# Editing a minibinder against a PIN family toxin component

A tryptophan on a helix near the target's C-terminus is the most distinctive residue of the site examined here, a broad aromatic ring in a region rich in glycine and acidic side chains. The target is a bacterial PIN family protein, the putative toxin component of a toxin-antitoxin system, and the binder is a helical miniprotein of 83 residues.

Target sequence: MRIVLDTNVLIDGFQDDFCAEAKLIDAVRSGELMAVATPKVMKEYRLILGRLIADRQYRSRIEEFLSMLEETEPEFVDVTIDDEEDMKFLEAAVGGEADVVVTSDRHLLDAGEADGVRIITPEEAWRRAEDEMGGQQEWQGIVQGWGLSAHDDDTEE

Starting binder sequence: SAMFLVRRFISGKLSADELIDAIKGLSISQLLDVFGALFLELRREGKHKEVVEEFRDALAKARGPNPNAEIAYNAVNGIAEIL

Predicted complex (target, then binder):
């Protein structure tokens, strides 16, 4: 699953270790989840998070997160949403082939979908991420059951 | 990249024959990454019977000339039985 995170998801997730936002951030930091950003989105992330963080230890965690983002170019999105400032997340999602935009903003959520990109809450995004990680574990079990990962020359009888 | 390749195939931006060519030189580990990505996408979307059948039919034709097509054919059949 490829995601675009609304900046407010980051603000909330860095301030509360036990919310869905924090879990999404940690999955991106570990490489288990792919988050995409354009230069415009990256600029907003650095501006907003820089203002909120005076603690060097906190800033280090944010810089680690930012280093894990896949940079992409925006793609034009021909839809109308109530807040034009939020268009950059949709442009990043289409340009970066993201599955979802993750936000708690009700105006953005009420749009539901734009150009095949779903707009979902952090809780729903985390539920989908967990399901995908569970699917990956299921796949590993299937591979072991079939012996597809084994080279017969690596197996001693 | 395995997920990118699979998504292009499922969306119709990549043909079954192009996917078979892309897997031709892959190691067994890399092939399993491709089939893992295919399994996850089919599991997530749930509407890919025609796409799976097209890929399986193309693999059946390529099995002799491409040894990776033989492995892929068996894996795709196993995935189809589970889904």
């Amino acid at each position: 699953m490829r995601i675009v995170l609304d900046t407010n998801v980051l603000i909330d997730g860095f301030q509360d270790d036990f919310c869905a936002e924090a879990k999404l951030i940690d999955a991106v930091r570990s490489g288990e989840l792919m988050a995409v950003a354009t230069p415009k989105v990256m600029k907003e992330y650095r501006l907003i998070l820089g203002r909120l963080i005076a603690d060097r230890q906190y800033r280090s965690r944010i810089e680690e997160f930012l280093s894990m983002l896949e940079e992409t170019e925006p793609e034009f999105v021909d839809v109308t949403i109530d807040d034009e400032e939020d268009m950059k997340f949709l442009e990043a999602a289409v340009g970066g082939e993201a599955d979802v935009v993750v936000t708690s903003d009700r105006h953005l959520l009420d749009a539901g979908e734009a150009d095949g990109v779903r707009i979902i809450t952090p809780e729903e995004a985390w539920r989908r991420a967990e399901d995908e990680m569970g699917g990956q574990q299921e796949w590993q079990g299937i591979v072991q059951g079939w012996g597809l990962s084994a080279h017969d020359d690596d197996t001693e009888e | 990249s395995a997920m990118f390749l699979v998504r292009r195939f499922i969306s119709g931006k990549l043909s079954a024959d192009e996917l078979i060519d892309a897997i031709k030189g892959l190691s067994i580990s890399q092939l399993l990454d491709v089939f893992g990505a295919l399994f996850l996408e089919l599991r997530r979307e749930g509407k890919h019977k025609e796409v799976v059948e097209e890929f399986r039919d193309a693999l059946a034709k390529a099995r002799g000339p491409n040894p990776n097509a033989e492995i892929a054919y068996n894996a795709v059949n196993g995935i189809a039985e589970i889904l």

Every structure and binding outcome here is computed, and nothing has been measured. Each candidate is compared with the reference, the best design so far. Residues belong to the binder unless identified as the target's.

## Binder helix 3 and its neighbours

The first candidate carries R43->K in helix 3. The starting design has no reliable placement on the target, so the contacts of R43, like those of all its residues, are unknown. Predicted binding is weaker. The candidate also lacks a dependable pose, but since lysine keeps the positive charge, arginine's reach or guanidinium group may matter.

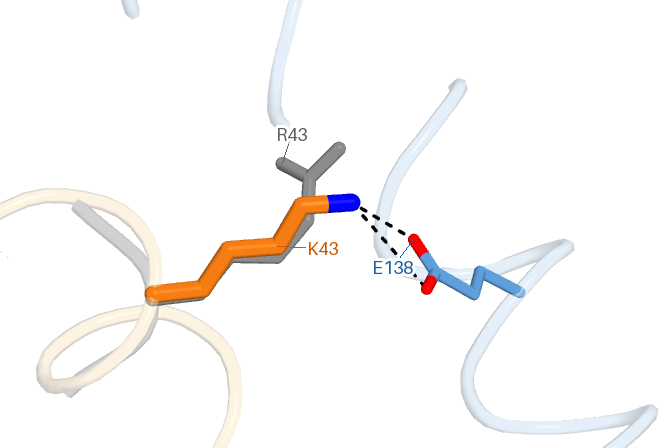
R43->K near target E138, with the old binder laid onto the new pose, the old side chain in gray, the new one in orange and target residues in blue. Only one of the repeated predictions is pictured each time, with dashes for its possible hydrogen bonds; the text counts only contacts that most of the models share.

F39->L in helix 3 comes with I82->K in helix 5. The pair is predicted to impair binding. Placement remains uncertain, and either losing an aromatic ring or charging a hydrophobic position could be responsible.

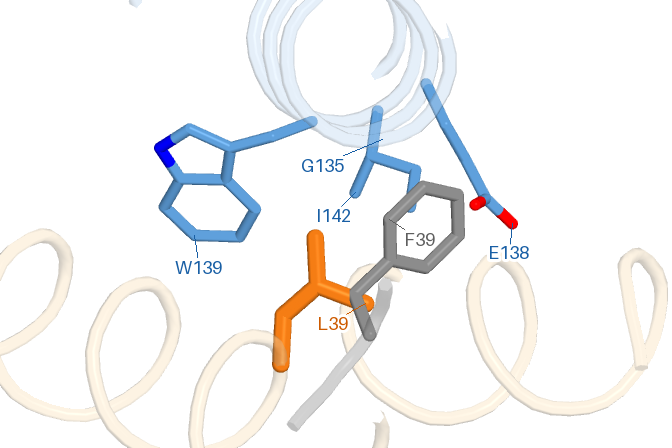
F39->L with target G135, E138, W139 and I142.

Combining F4->M in helix 1 with R43->Q gives weaker predicted binding. A ring and a positive charge disappear together, and no trustworthy contacts are available to separate their effects.

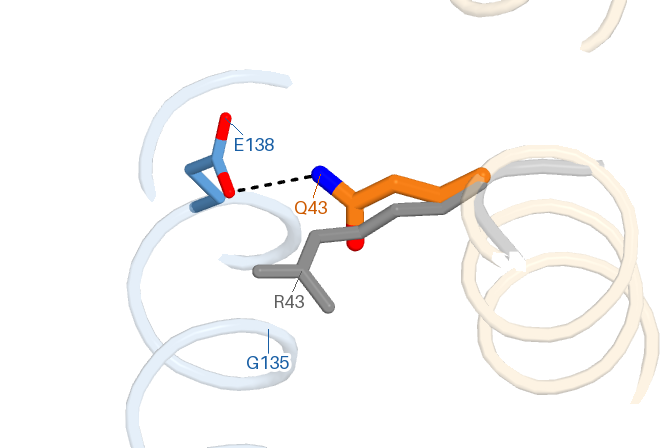
R43->Q near target G135 and E138, with the old binder laid onto the new pose.

L40->N exchanges a helix 3 leucine for a polar amide. Predicted binding weakens. The pose is unresolved, though lower hydrophobicity and asparagine's poor fit in helices are both plausible causes.

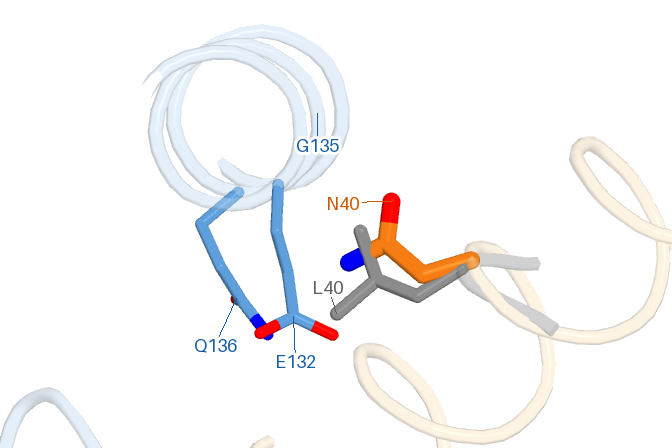
L40->N beside target E132, G135 and Q136.

The next candidate joins R43->H to I79->M in helix 5. Its predicted binding is weaker, again without a settled pose. Histidine is shorter than arginine and mostly neutral, but the methionine may also contribute.

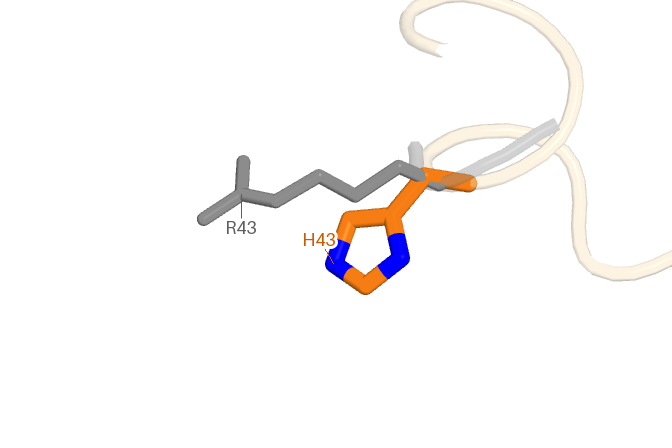
R43->H with the old binder overlaid on the new pose and no target residue near enough to draw.

G36->H, R43->Y and A75->F put aromatic rings on helices 3 and 5. Together they are predicted to impair binding. No reliable contacts show whether added bulk or lost charge is the cause.

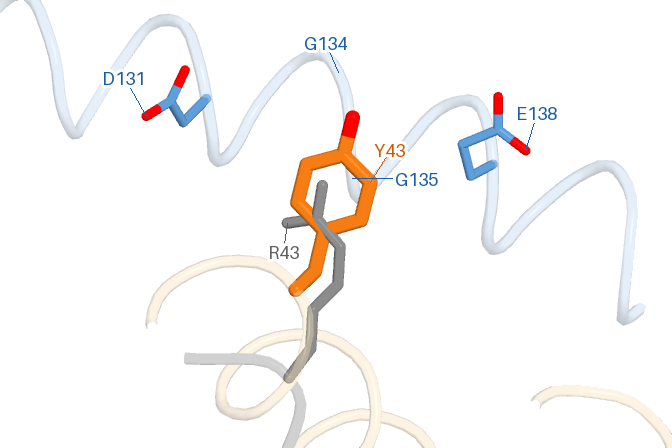
R43->Y with target D131, G134, G135 and E138.

With G36->T and R43->N, predicted binding is weaker and the pose stays uncertain. Every candidate replacing R43 has fallen behind the starting design, which suggests a preference for arginine, although only the lysine edit isolates the position.

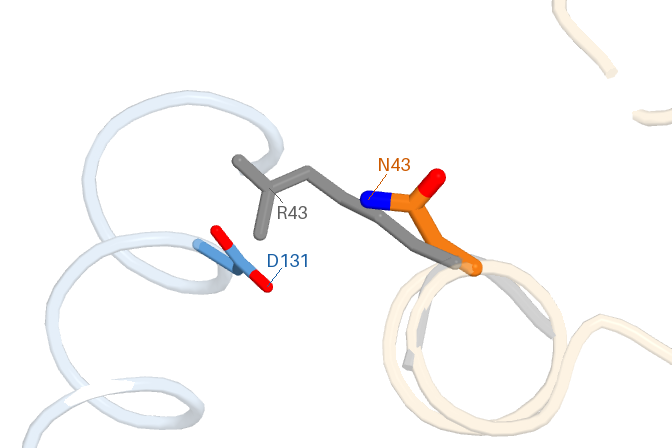
R43->N near target D131, with the old binder overlaid on the new pose.

## The target's tryptophan helix and tail

A80->V enlarges a small side chain in helix 5. Predicted binding is about the same, so the starting design remains the reference. V80 makes no consistent contact with the target, which may explain the lack of effect.

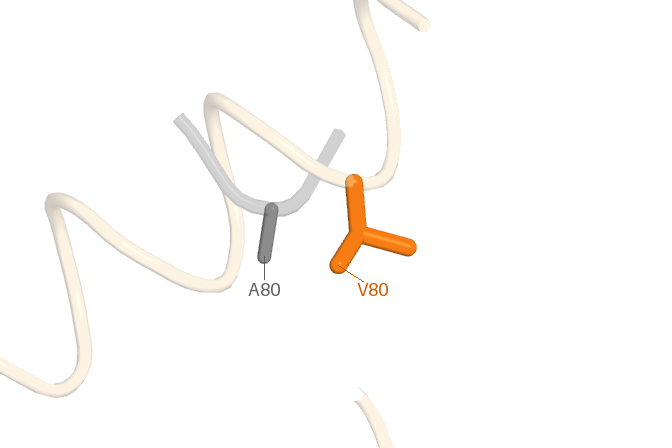
A80->V, with no target residue close enough to show.

F39->Y adds a hydroxyl to the helix 3 ring. Predicted binding is essentially unchanged, and the edit is set aside. Without a dependable pose, no partner can be assigned to the hydroxyl.

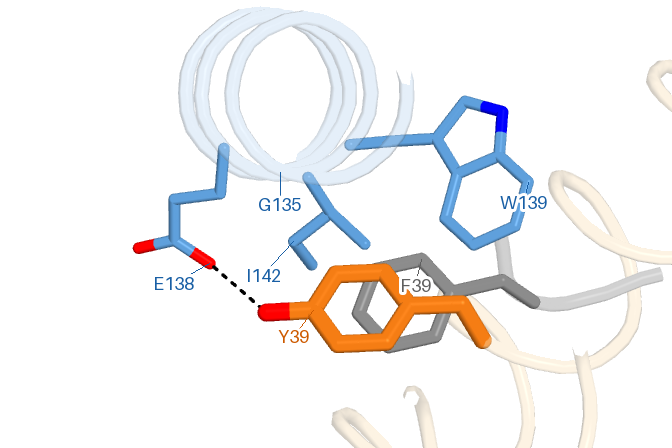
F39->Y among target G135, E138, W139 and I142.

G78->Y places a large ring at a glycine in helix 5. This leaves predicted binding level with the reference and is not kept. The placement is still too uncertain to offer an explanation.

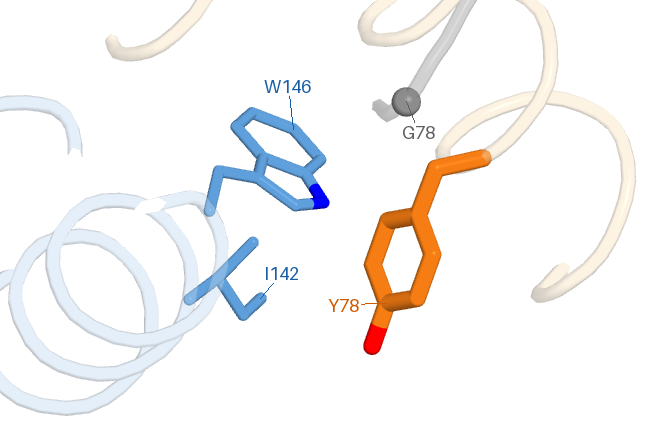
G78->Y with target I142 and W146.

M3->Q in helix 1 is combined with I28->Y and F35->L in helix 3, all at positions with unknown contacts. Predicted binding is stronger, and this candidate becomes the reference. Y28 donates or accepts a hydrogen bond at the backbone of target L148 and rests against target H151. L35 lies against target W139, while Q3 only grazes target D99. Leucine may fit beside the tryptophan more easily than a rigid phenyl ring does, but the gain belongs to the three edits jointly.

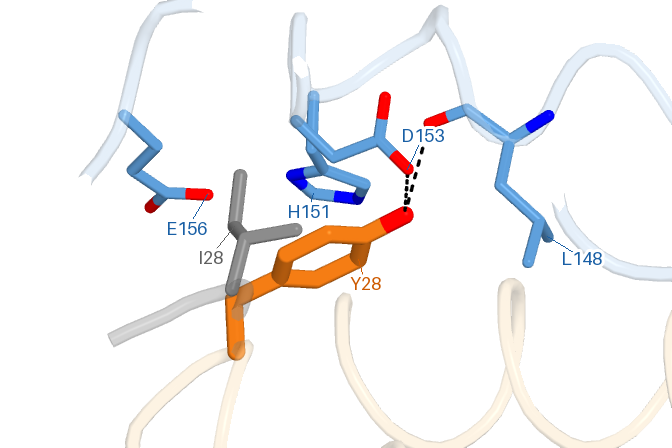
I28->Y with target L148, H151, D153 and E156.

Y28->W replaces the tyrosine that contacts target L148 and H151. Predicted binding is about the same, and Y28 stays. W28 has no persistent target contact, which suggests that the tyrosine's interactions with the tail contribute little in this design.

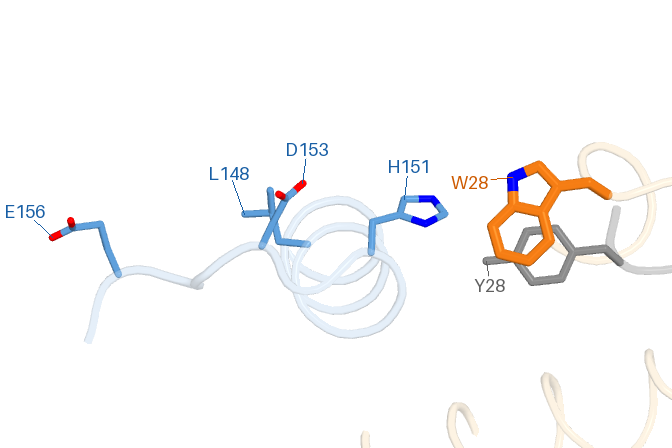
Y28->W with target L148, H151, D153 and E156.

G36->N alters a glycine that lightly brushes target W139, and P67->L alters a helix 5 proline with no regular target contact. Predicted binding is far weaker. The binder loses its reliable placement. Asparagine may suit this helical position poorly, or the proline may help organize the binder's fold, and the pair cannot distinguish these explanations.

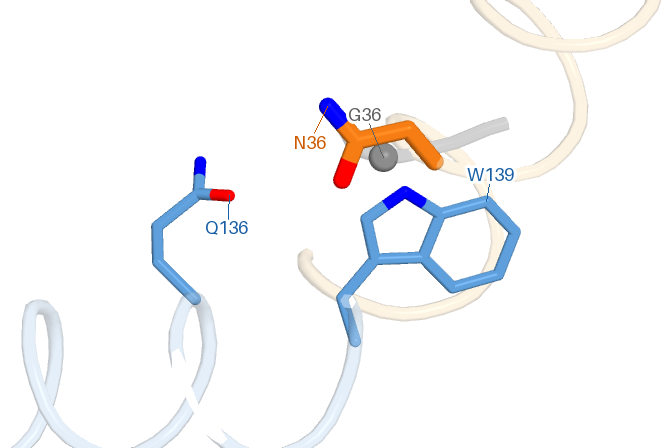
G36->N beside target Q136 and W139.

F39->Y is now tested on the current reference, where F39 sits against target E138, W139 and I142. The edit is predicted to improve binding and is carried forward. Y39 retains those contacts and adds a hydrogen bond to target E138. The pose also shifts, bringing Q3 against target R2, R7 against target E97, and K13 into a salt bridge with that same glutamate. Tyrosine probably suits this boundary because its ring covers hydrophobic surface while its hydroxyl reaches a carboxylate. The same edit is neutral in the starting design, so its benefit appears to need an already positioned helix.

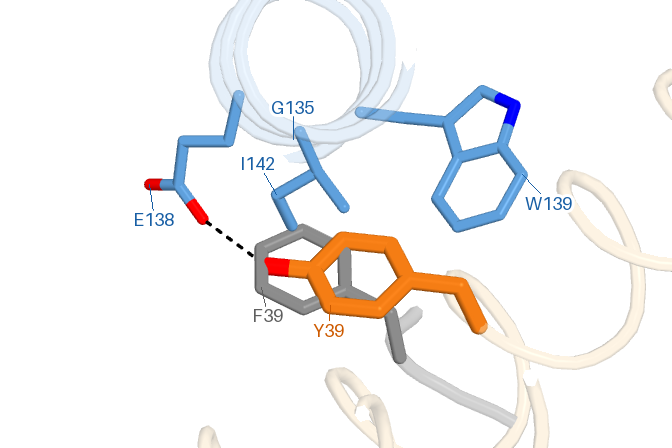
F39->Y with target G135, E138, W139 and I142.

## The target's acidic patch

R44->V removes a helix 3 arginine that lies against target D99 and forms salt bridges with target D99 and E132. Predicted binding is weaker. V44 only skims target D131, and the binder moves. Q3 gains a hydrogen bond to target E132, and the L32 backbone gains one to target W139, but the newly acquired contacts with target R2 and E97 disappear. A short, neutral valine cannot bridge the two carboxylates, which likely removes an anchor for the pose.

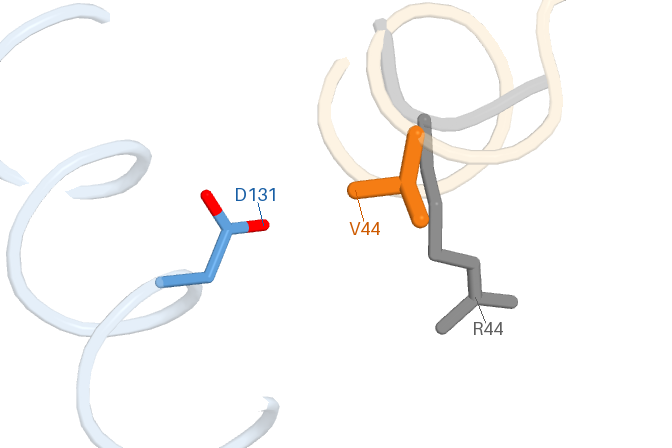
R44->V near target D131, with the old binder laid onto the new pose.

R7->K changes a helix 1 arginine that leans on target E97 and pairs with target D99. It comes with G46->P, at a loop position without lasting target contact. Predicted binding is stronger, and both edits enter the reference. K7 keeps the arginine's interactions, and P46 has no stable partner. Elsewhere, R44 gains contact with target M1, while Y28 loses contact with target A150. These changes do not clearly explain the gain. Proline may stiffen the loop, but neither edit is tested alone.

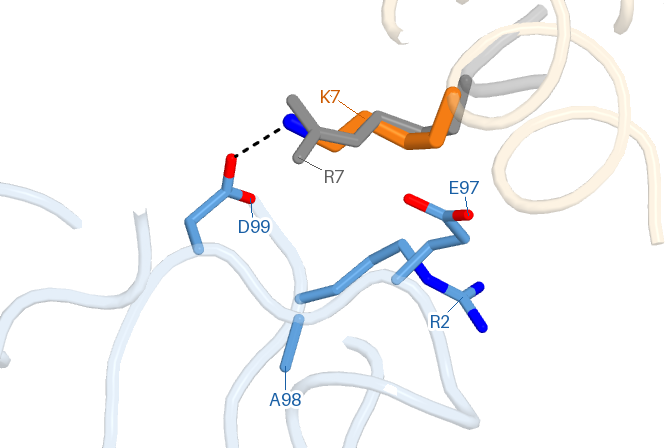
R7->K with target R2, E97, A98 and D99.

The next candidate combines L40->I, E45->L and A75->I. In the reference, L40 covers target G135 and Q136, loop residue E45 forms a salt bridge with target R118, and A75 just reaches target W146. The set is predicted to impair binding. I40 keeps its neighbours and I75 meets target L148, but L45 loses the salt bridge. In the shifted pose, Q3 and F4 no longer rest on target R2, nor K7 on target E97. New hydrogen bonds link Q3 to the backbone of target M1 and the L32 backbone to target W139, and R44 pairs with target D131. The lost E45 charge pair is a plausible cause, though two beta-branched isoleucines could also disturb the helices.

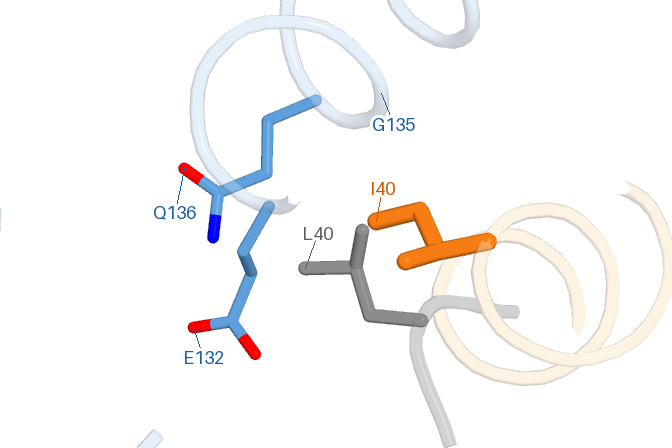
L40->I beside target E132, G135 and Q136.

## The binder surface around target W139

G36->K replaces the glycine in marginal contact with target W139, while A80->V changes an alanine with no consistent target partner. Predicted binding is stronger, and the pair is adopted. K36 lies along target Q136 and W139, whereas V80 still lacks a partner. Lysine's long aliphatic stem can cover an aromatic surface, and it favors a helix more than glycine does. That makes K36 a plausible contributor, but A80->V is tested alone only in the starting design, so its share here is unknown.

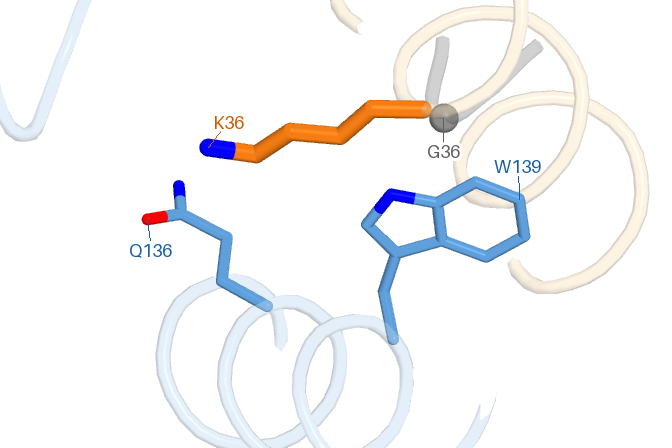
G36->K with target Q136 and W139.

S11->V alters a helix 1 serine that grazes target E97, and L35->R replaces the leucine resting on target W139. Predicted binding is far weaker, and the reference stands. No dependable pose remains. Burying a charge at a hydrophobic contact is a likely cause, although an effect of V11 cannot be excluded.

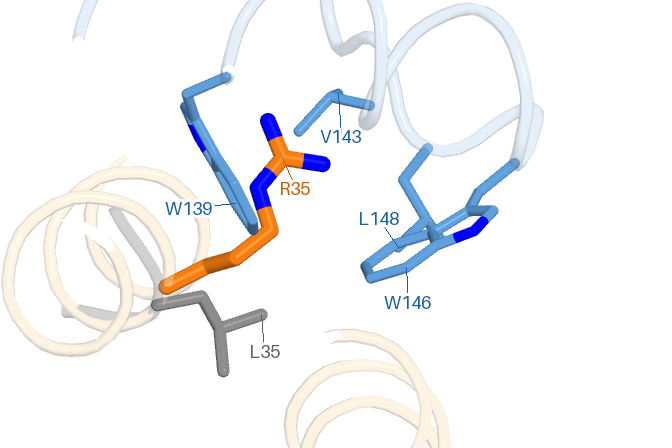
L35->R with target W139, V143, W146 and L148, the candidate being laid onto the earlier design's pose.

## The whole interface

The best design overall carries M3->Q, R7->K, I28->Y, F35->L, G36->K, F39->Y, G46->P and A80->V. Its predicted binding is far stronger than that of the starting design, and its interface is modelled with confidence.

Final binder sequence: SAQFLVKRFISGKLSADELIDAIKGLSYSQLLDVLKALYLELRREPKHKEVVEEFRDALAKARGPNPNAEIAYNAVNGIVEIL

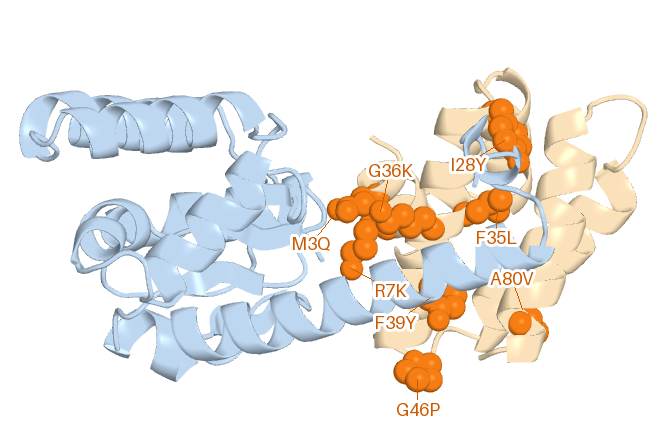
The final complex, with the target in pale blue, the binder in pale orange and side chains that differ from the start as orange spheres.

The predictions favor hydrophobic cover for the target's tryptophan helix. L35, the stem of K36, Y39 and I79 surround target W139, and L40 lies over target G135 and Q136. A75 and I82 meet target W146, while Y28 and L32 reach target L148. Position 39 prefers a ring that can also hydrogen-bond to target E138, whereas position 28 tolerates either tyrosine or tryptophan.

Around this core, the predictions favor long, complementary charges. R43 pairs with target D131 and E138, and R44 with target D99 and E132. K7 also engages target D99, R8 and K13 engage target E75 and E97, and E45 meets target R118.

Single edits argue against shortening R43 to lysine, exchanging R44 for a small neutral residue, or putting a polar amide at position 40. Combined edits suggest, less firmly, keeping an acid at 45, avoiding asparagine at 36 together with the loss of P67, and keeping position 35 uncharged against the target's tryptophan.